# Variants of a nanobody designed against LptC

The starting design is a 123-residue nanobody (VHH) modelled on LptC, the periplasmic protein of the LPS export ABC transporter, from Betaproteobacteria.

Target sequence: MKKLVWLAALVVLFYGHSRWMLSESRVLPWIEKHEQAVFEQKEGVCNHFTWDTKVSVRANHAKGEWQLDGDKAYMCDYIRAANATVRLLKPQIHTDTELVSLQRSGFPWMSAEVKVQQTTRFELPGRPTLTETGETTYVLRRTVKGMQIAEMTTRSEGNFPR

Starting design: QLQLQESGPGLVKPSETLSLTCTVSGGSVSSERYIWGWIRQPPGKGLEWIGHIFDGELTDYNPSLENRVTISVDTSKNQFSLKLSSVTAADTAVYYCARREISPRFFSFEFVRGQGTLVTVSS

Predicted complex (target, then binder):
């Protein structure tokens, strides 16, 4: 009897801690830190993706809609290719992120579906600022490796110069 | 519709300079939305990035090739080019020209590439 009560208390505490780790105050800074790590090309950023990651991007630009559907390996290769662009252009990048919704579910490895609205400004000396606005839905999963992206879906539009 | 077409000699002698030109149709090489570049695929190997150019002046080259490679743009002909000096048999590959679109959120979208041209380095 005492052992069952004590065990139930531990389960409740673990569940509460898991939900707190997926709260807005934890999730938004994590997303911002992840995106900064991509921009800064930090080592180990690819470890932010689960082994079964699914990525979908739909972006409208002057010549129509660009589409990407991929897995962890594709996304990691894409991030490495982005390094060349950052090294070439040396841009100033500013992103404003606003939470649209947060849904938490699962046990014991809790997940969060996080929808954010983001506006990214890309600045180069002596050139017009490029702006891209979009909505990203992340599925974040707590794993033994920490917080990881299991799904990323983005729909965006850009005001690119002619 | 955008097309990229590689042109240049298919055979280059060792120690000479490999010179390729990419002709762009259906778009402008001088656009501030695009980065232009060269990639290659040696026989039986994966794709290897050579270098990129932006706005006819900013360049970034693969460190393994940077002392031998030059990429340049000719806006009047709507072309960009690759020169790779002091070639050896290791430079035998299919060479592709490519375009990447700049994206604030993703830094670049997928690149569009040409059909490729085989360049063989041989006596």
């Amino acid at each position: 009897m005492k052992k069952l009560v004590w065990l139930a208390a531990l389960v409740v505490l673990f569940y509460g801690h898991s939900r707190w780790m997926l709260s807005e105050s934890r999730v938004l800074p994590w997303i911002e830190k992840h995106e900064q790590a991509v921009f800064e090309q930090k080592e180990g950023v690819c470890n932010h993706f689960t082994w079964d990651t699914k990525v979908s991007v739909r972006a409208n630009h002057a010549k129509g809609e660009w589409q990407l559907d991929g897995d962890k390996a594709y996304m990691c290769d894409y991030i490495r290719a982005a390094n060349a662009t950052v090294r070439l252009l040396k841009p100033q990048i500013h992103t404003d992120t606003e939470l649209v919704s947060l849904q938490r579910s699962g046990f014991p490895w809790m997940s969060a579906e996080v929808k954010v609205q983001q506006t990214t400004r890309f600045e180069l000396p002596g050139r017009p600022t490029l702006t891209e606005t979009g909505e990203t839905t992340y599925v974040l999963r707590r794993t033994v490796k920490g917080m990881q992206i299991a799904e990323m879906t983005t729909r965006s539009e850009g005001n690119f110069p002619r | 519709q955008l097309q990229l077409q590689e042109s240049g000699p298919g055979l280059v002698k060792p120690s000479e300079t490999l010179s390729l030109t990419c002709t762009v149709s259906g778009g402008s090489v001088s656009s501030e939305r695009y980065i232009w570049g060269w990639i290659r695929q040696p026989p039986g190997k994966g794709l290897e990035w050579i270098g990129h150019i932006f706005d006819g002046e900013l360049t970034d080259y693969n460190p393994s090739l940077e002392n031998r490679v030059t990429i340049s743009v000719d806006t009047s002909k709507n072309q960009f080019s690759l020169k790779l000096s002091s070639v050896t048999a290791a430079d035998t590959a299919v060479y592709y020209c490519a375009r990447r679109e700049i994206s604030p959120r993703f830094f670049s979208f997928e690149f569009v590439r040409g059909q490729g041209t085989l360049v063989t380095v041989s006596s």

All structures and binding outcomes here are computed, not measured. Numbering is sequential along each chain and follows no antibody scheme.

The binder's CDR3 supplies most of the interface, with residues 102–110 lying against the target's strands and helices. From CDR1 and CDR2, I35 and F54 meet target L88 and L89. Binder E32 and D55 form salt bridges with target R127, and binder D60 pairs with target R87. The starting design is the first incumbent, the best design so far, and all mutations are in the binder.

(1) P104W is predicted to make the binder inferior to the incumbent. The CDR3 proline nestles among target T120, F122, L130, T131, E132 and F160, whereas the tryptophan variant cannot be placed reliably. The indole is probably too large for this site, and proline's restraint on the loop is also lost. P104 stays.

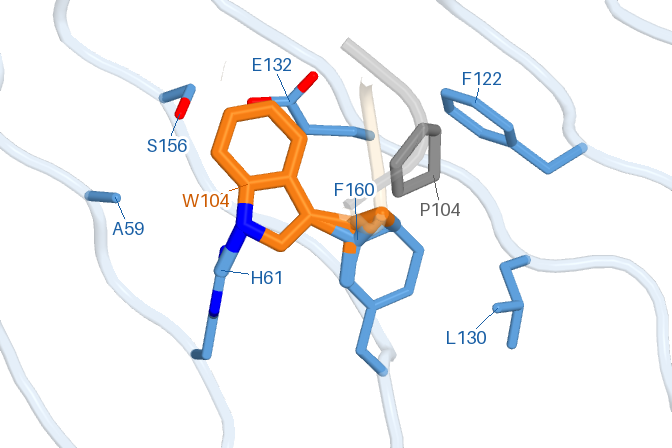
P104W near target F122, L130, E132 and F160, with the old side chain gray, the new one orange and target residues blue. Dashes in these pictures mark polar contacts in a single prediction; the text counts only contacts that most of the models share.

(2) Should R105Y be adopted, the target is expected to be held more weakly. In CDR3, R105 hydrogen-bonds to target Q118 and T136 and, through its backbone, to E132. With tyrosine, no dependable binding mode emerges, perhaps because a rigid phenol cannot reproduce arginine's reach and bonding pattern. R105 is kept.

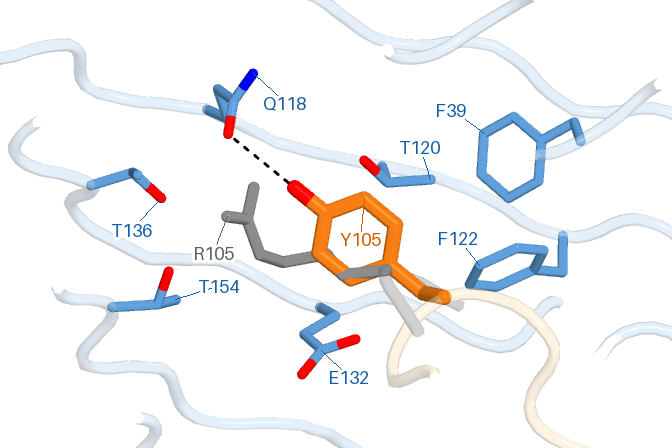
R105Y near target Q118, T120, E132 and T136.

(3) For the F107D variant, we'd expect weaker binding than the incumbent's. The CDR3 phenylalanine occupies a largely nonpolar patch formed by target F39, A82, T85, V86 and I93. Aspartate reaches only T85, to which it hydrogen-bonds. Although binder F109 gains contact with target V57 and L68, putting a charge in this patch is probably costly. The mutation is dropped.

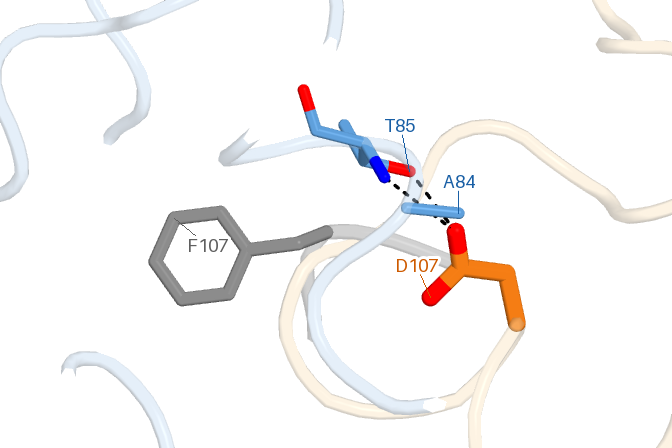
F107D beside target A84 and T85, with the old binder laid onto the new pose.

(4) In predicted binding, F107W leaves the binder inferior to the incumbent. Tryptophan preserves aromatic character, yet the variant has no trustworthy placement on the target. The patch around target A82 and V86 may not accommodate a ring system larger than phenylalanine's. The incumbent stands.

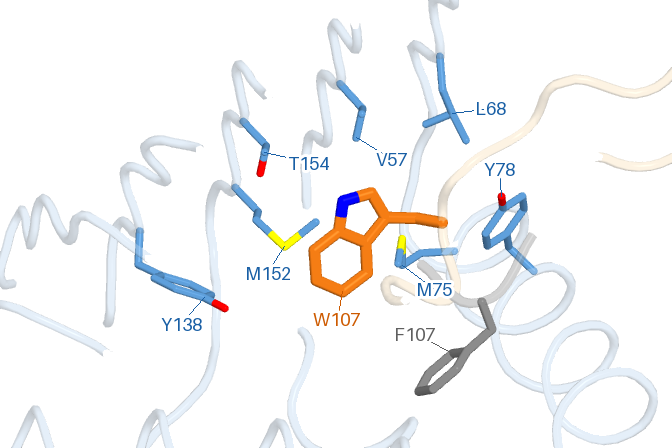
F107W laid onto the earlier design's pose, near target V57, L68, Y78 and Y138.

(5) With S108F adopted, the target is predicted to be held more tightly. The CDR3 serine offers only a backbone hydrogen bond to target Y78. Phenylalanine keeps that bond and lays its ring against Y78, A81 and A82 of the target helix, plausibly burying nonpolar surface that serine leaves uncovered. Among other shifts, binder F109 gains a backbone hydrogen bond to target W66, while binder E32 loses its salt bridge. This variant becomes the incumbent.

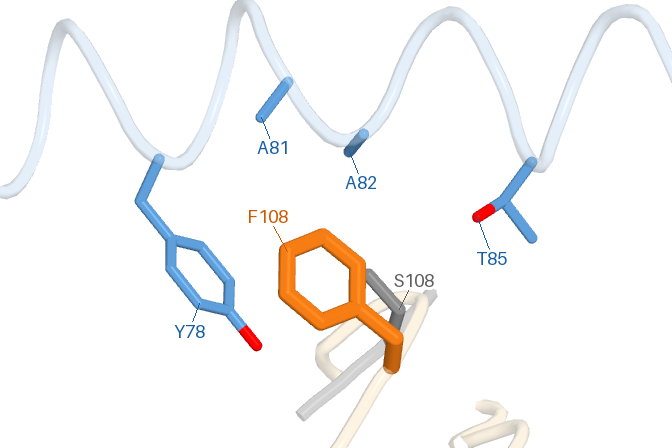
S108F against target Y78, A81, A82 and T85.

(6) We'd expect the D60W variant to bind more weakly than the incumbent. In CDR2, tryptophan keeps aspartate's contact with target R87 and L88 and adds A84, but forfeits the salt bridge to R87. The backbone bond from binder F109 to target W66 also disappears. Charge pairing seems worth more here than added surface, and D60 stays.

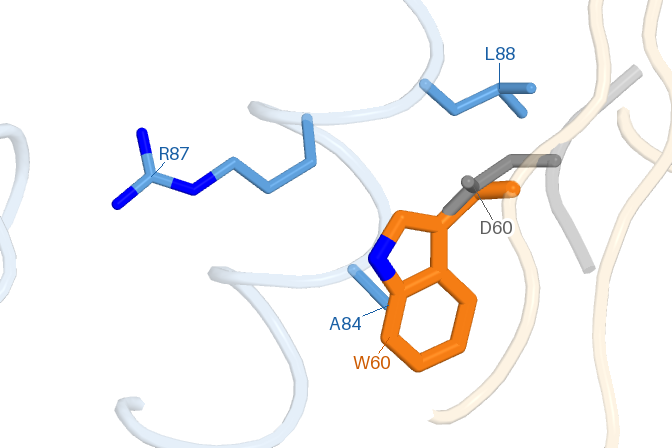
D60W beside target A84, R87 and L88.

(7) In modelled binding, F107L makes the binder superior to the incumbent. Phenylalanine at this stage touches target V38, F39, A82, T85 and V86, and leucine retains only A82 and V86. The contacts alone do not explain the gain, though a smaller, flexible hydrophobe may fit with less strain beside binder F108. F107L is carried forward with S108F.

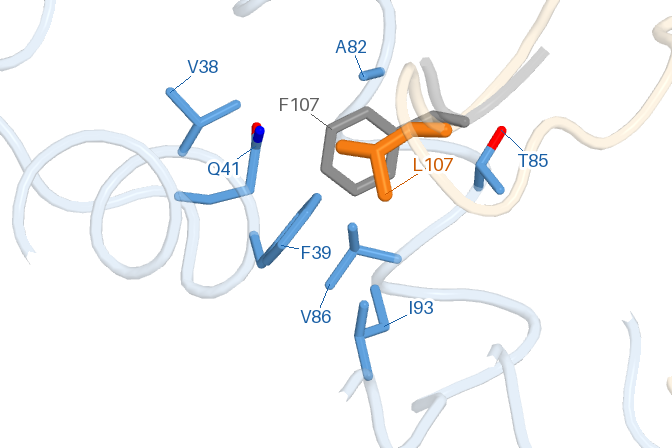
F107L among target V38, F39, A82, T85 and V86.

(8) Should F111E be adopted, a tighter hold on the target is predicted. Neither residue at this CDR3 position makes lasting contact with LptC. Elsewhere, binder E32 regains its salt bridge to target R127, and binder F106 loses contact with target Y78. The benefit is presumably indirect, through loop conformation or overall charge. F111E joins the incumbent.

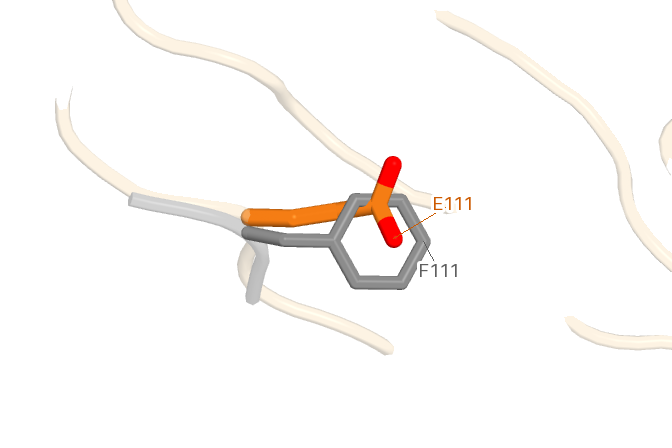
F111E, with no target residue close enough to be drawn.

(9) For the I102F variant, expected binding is weaker than the incumbent's. The CDR3 isoleucine sits among target L89, F122 and L130, and phenylalanine exchanges L130 for T85. New contacts form with target S156, but binder R100 and E101 lose hydrogen bonds to target T85 and H61, and binder E32 loses its salt bridge. The larger ring may displace its neighbours. I102 is retained.

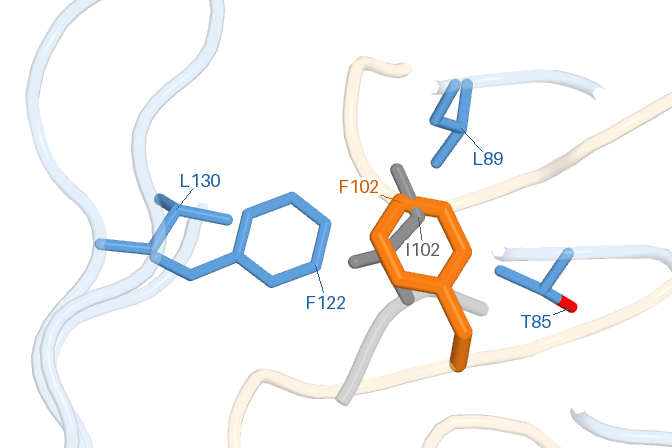
I102F among target T85, L89, F122 and L130.

(10) L107P is predicted to make the binder far inferior to the incumbent. Proline keeps leucine's contact with target A82 but no longer reaches V86, and a salt bridge between binder E57 and target R127 is lost. So large a drop may also reflect distortion of CDR3, since proline restricts the backbone and lacks an amide hydrogen. L107 stays.

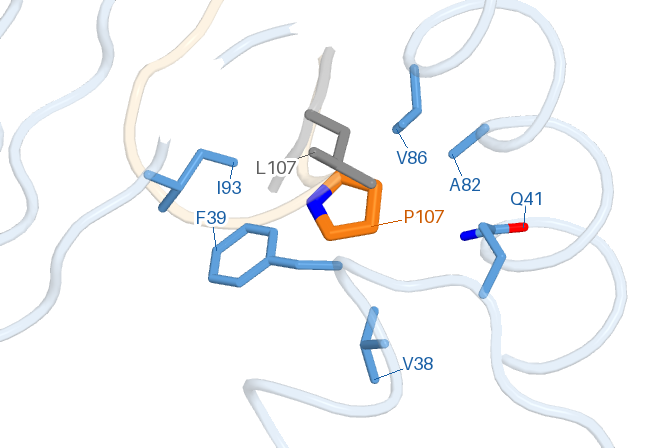
L107P near target F39, A82, V86 and I93.

(11) With F109R adopted, the target is expected to be held about equally tightly. The CDR3 phenylalanine touches target A59, H61, W66, E132 and F160. Arginine keeps H61 and W66, including the backbone bond to W66, and hydrogen-bonds to H61 as binder E101 ceases to do so. These exchanges may roughly cancel, and F109 remains.

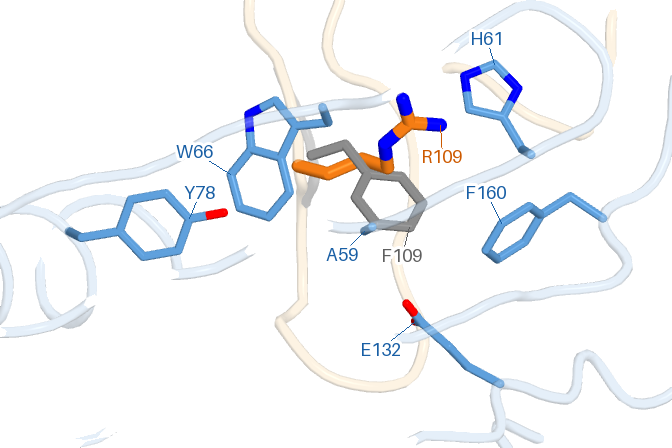
F109R near target A59, H61, W66 and E132.

(12) For the F109I variant, we'd expect binding on par with the incumbent's. Isoleucine gives up target A59, E132 and F160 but preserves contact with H61 and W66, along with the backbone bond. The ring's wider reach therefore appears dispensable. The incumbent is unchanged.

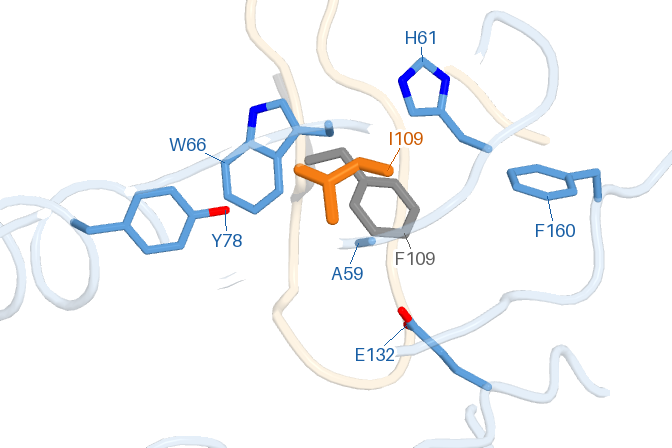
F109I near target H61, W66, E132 and F160.

(13) In predicted binding, R105N makes the binder far inferior to the incumbent. Arginine now forms a salt bridge with target E35 in addition to its hydrogen bonds to Q118, T136 and E132. The asparagine variant yields no credible arrangement of the complex. As with tyrosine, hydrogen-bonding ability alone seems insufficient, suggesting a need for length and positive charge. R105 is kept.

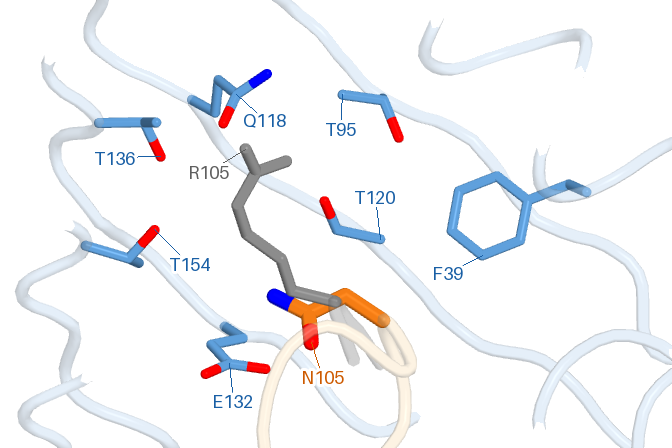
R105N near target Q118, T120, E132 and T136.

(14) Should T59F be adopted, the modelled hold on the target stays about the same. Threonine and phenylalanine both merely graze target L88 from CDR2. Binder W49, L58 and P63 gain contacts along the same target helix without evident benefit. Position 59 seems peripheral, and the mutation is not taken up.

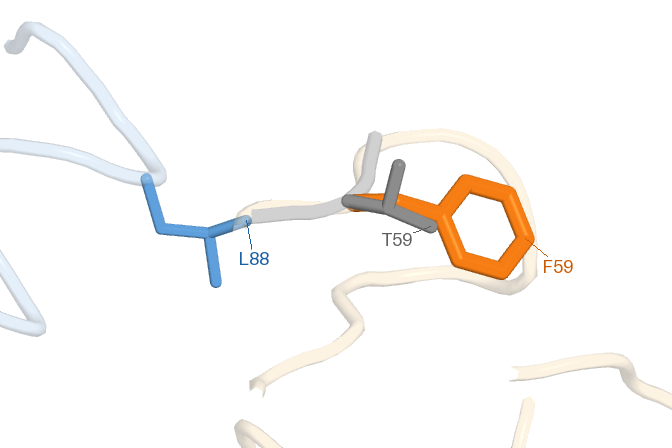
T59F beside target L88.

(15) We'd expect the F109L variant to bind about as well as the incumbent. Leucine loses phenylalanine's contacts with target A59, E132 and F160. Like arginine and isoleucine, it still rests against target H61 and W66 and keeps the backbone bond, which may be all this position requires. F109 stays.

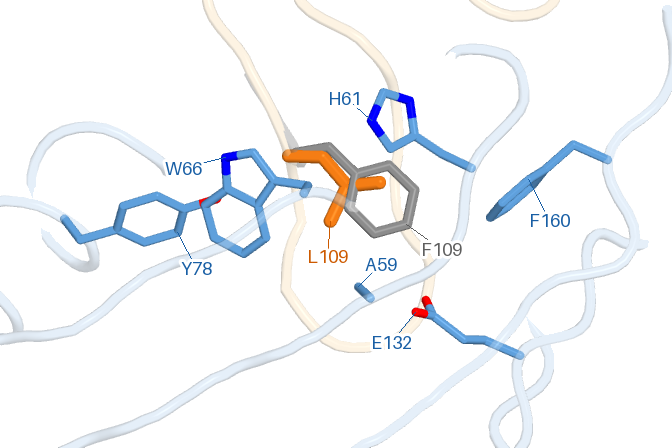
F109L near target A59, H61, W66 and F160.

(16) In computed binding, S31Y leaves the binder on par with the incumbent. The CDR1 serine only brushes target R162, whereas tyrosine lies against it and hydrogen-bonds to the backbone of target P161. Meanwhile, binder E32 loses its salt bridge and binder I35 parts from target T85. Gains at the target's possibly mobile chain end may only offset these losses. S31 remains.

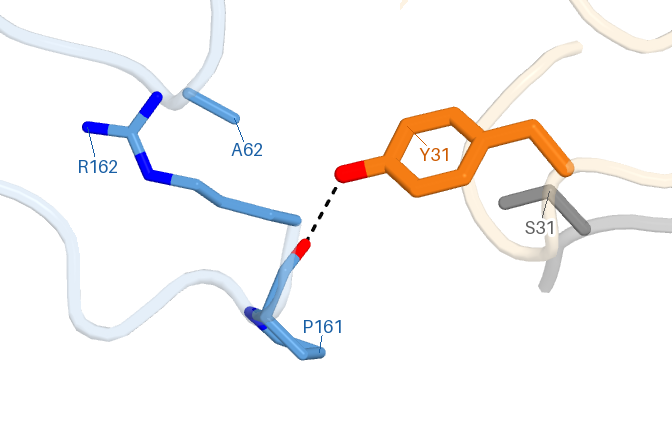
S31Y near target A62, P161 and R162.

(17) With R33Y adopted, the target is predicted to be held about as tightly. In CDR1, arginine leans on target F160 and P161, and tyrosine on L130 and P161. The arginine has no salt bridge with the target to lose, so this looks like an even trade of surface contact. R33 is retained.

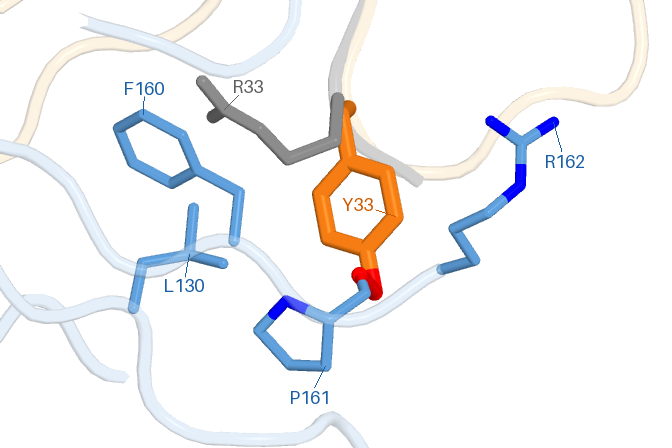
R33Y near target L130, F160 and P161.

(18) For the F106Y variant, expected binding is level with the incumbent's. Both CDR3 rings touch target V57 and W66. Tyrosine exchanges target T154 for E132 and hydrogen-bonds to S156, while a hydrogen bond from binder R105 moves from target T136 to T120. The added bond may merely repay the cost of stripping water from the hydroxyl. F106 stays.

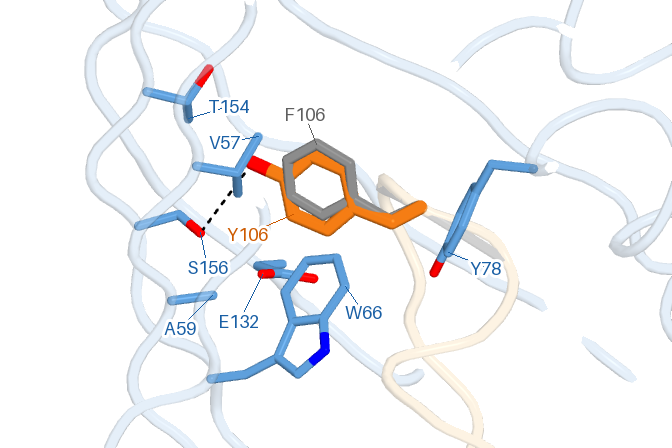
F106Y among target V57, W66, E132, T154 and S156.

The best design overall is F107L+S108F+F111E. It is predicted to bind far better than the starting design, and its interface is modelled with confidence.

Final design: QLQLQESGPGLVKPSETLSLTCTVSGGSVSSERYIWGWIRQPPGKGLEWIGHIFDGELTDYNPSLENRVTISVDTSKNQFSLKLSSVTAADTAVYYCARREISPRFLFFEEVRGQGTLVTVSS

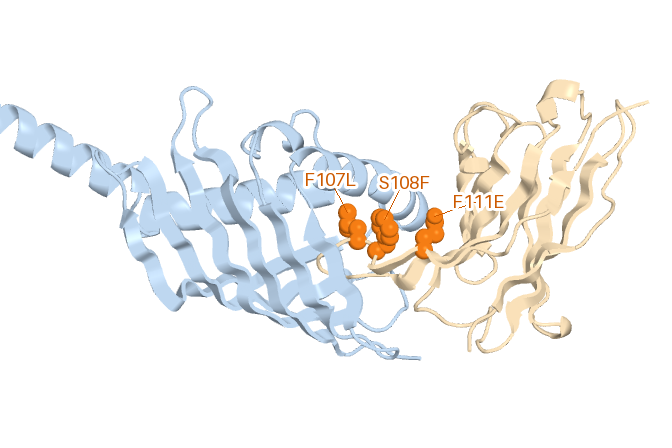
The whole final complex, with the target pale blue, the binder pale orange and the side chains of F107L+S108F+F111E as orange spheres.

Against LptC, the predictions favor an interface carried by a closely fitted CDR3. Facing the target's strands, they favor isoleucine at binder position 102, a compact proline at 104, and arginine at 105 to reach target E35, Q118 and T136. Facing the helix, they favor a medium aliphatic side chain at binder 107, against target A82 and V86, and an aromatic ring at binder 108, over target Y78, A81 and A82. Acidic residues suit binder 60, opposite target R87, and binder 111, where the reason is unclear.

Binder 106 accepts phenylalanine or tyrosine, and 109 accepts varied side chains that keep contact with target H61 and W66. Aromatics at binder 31, 33 and 59 bring no predicted gain. The predictions disfavor bulky rings at binder 102 and 104, aspartate or tryptophan at 107, and trading the salt bridge at 60 for bulk. Most of all, they disfavor proline at 107 and a short, neutral side chain in place of R105.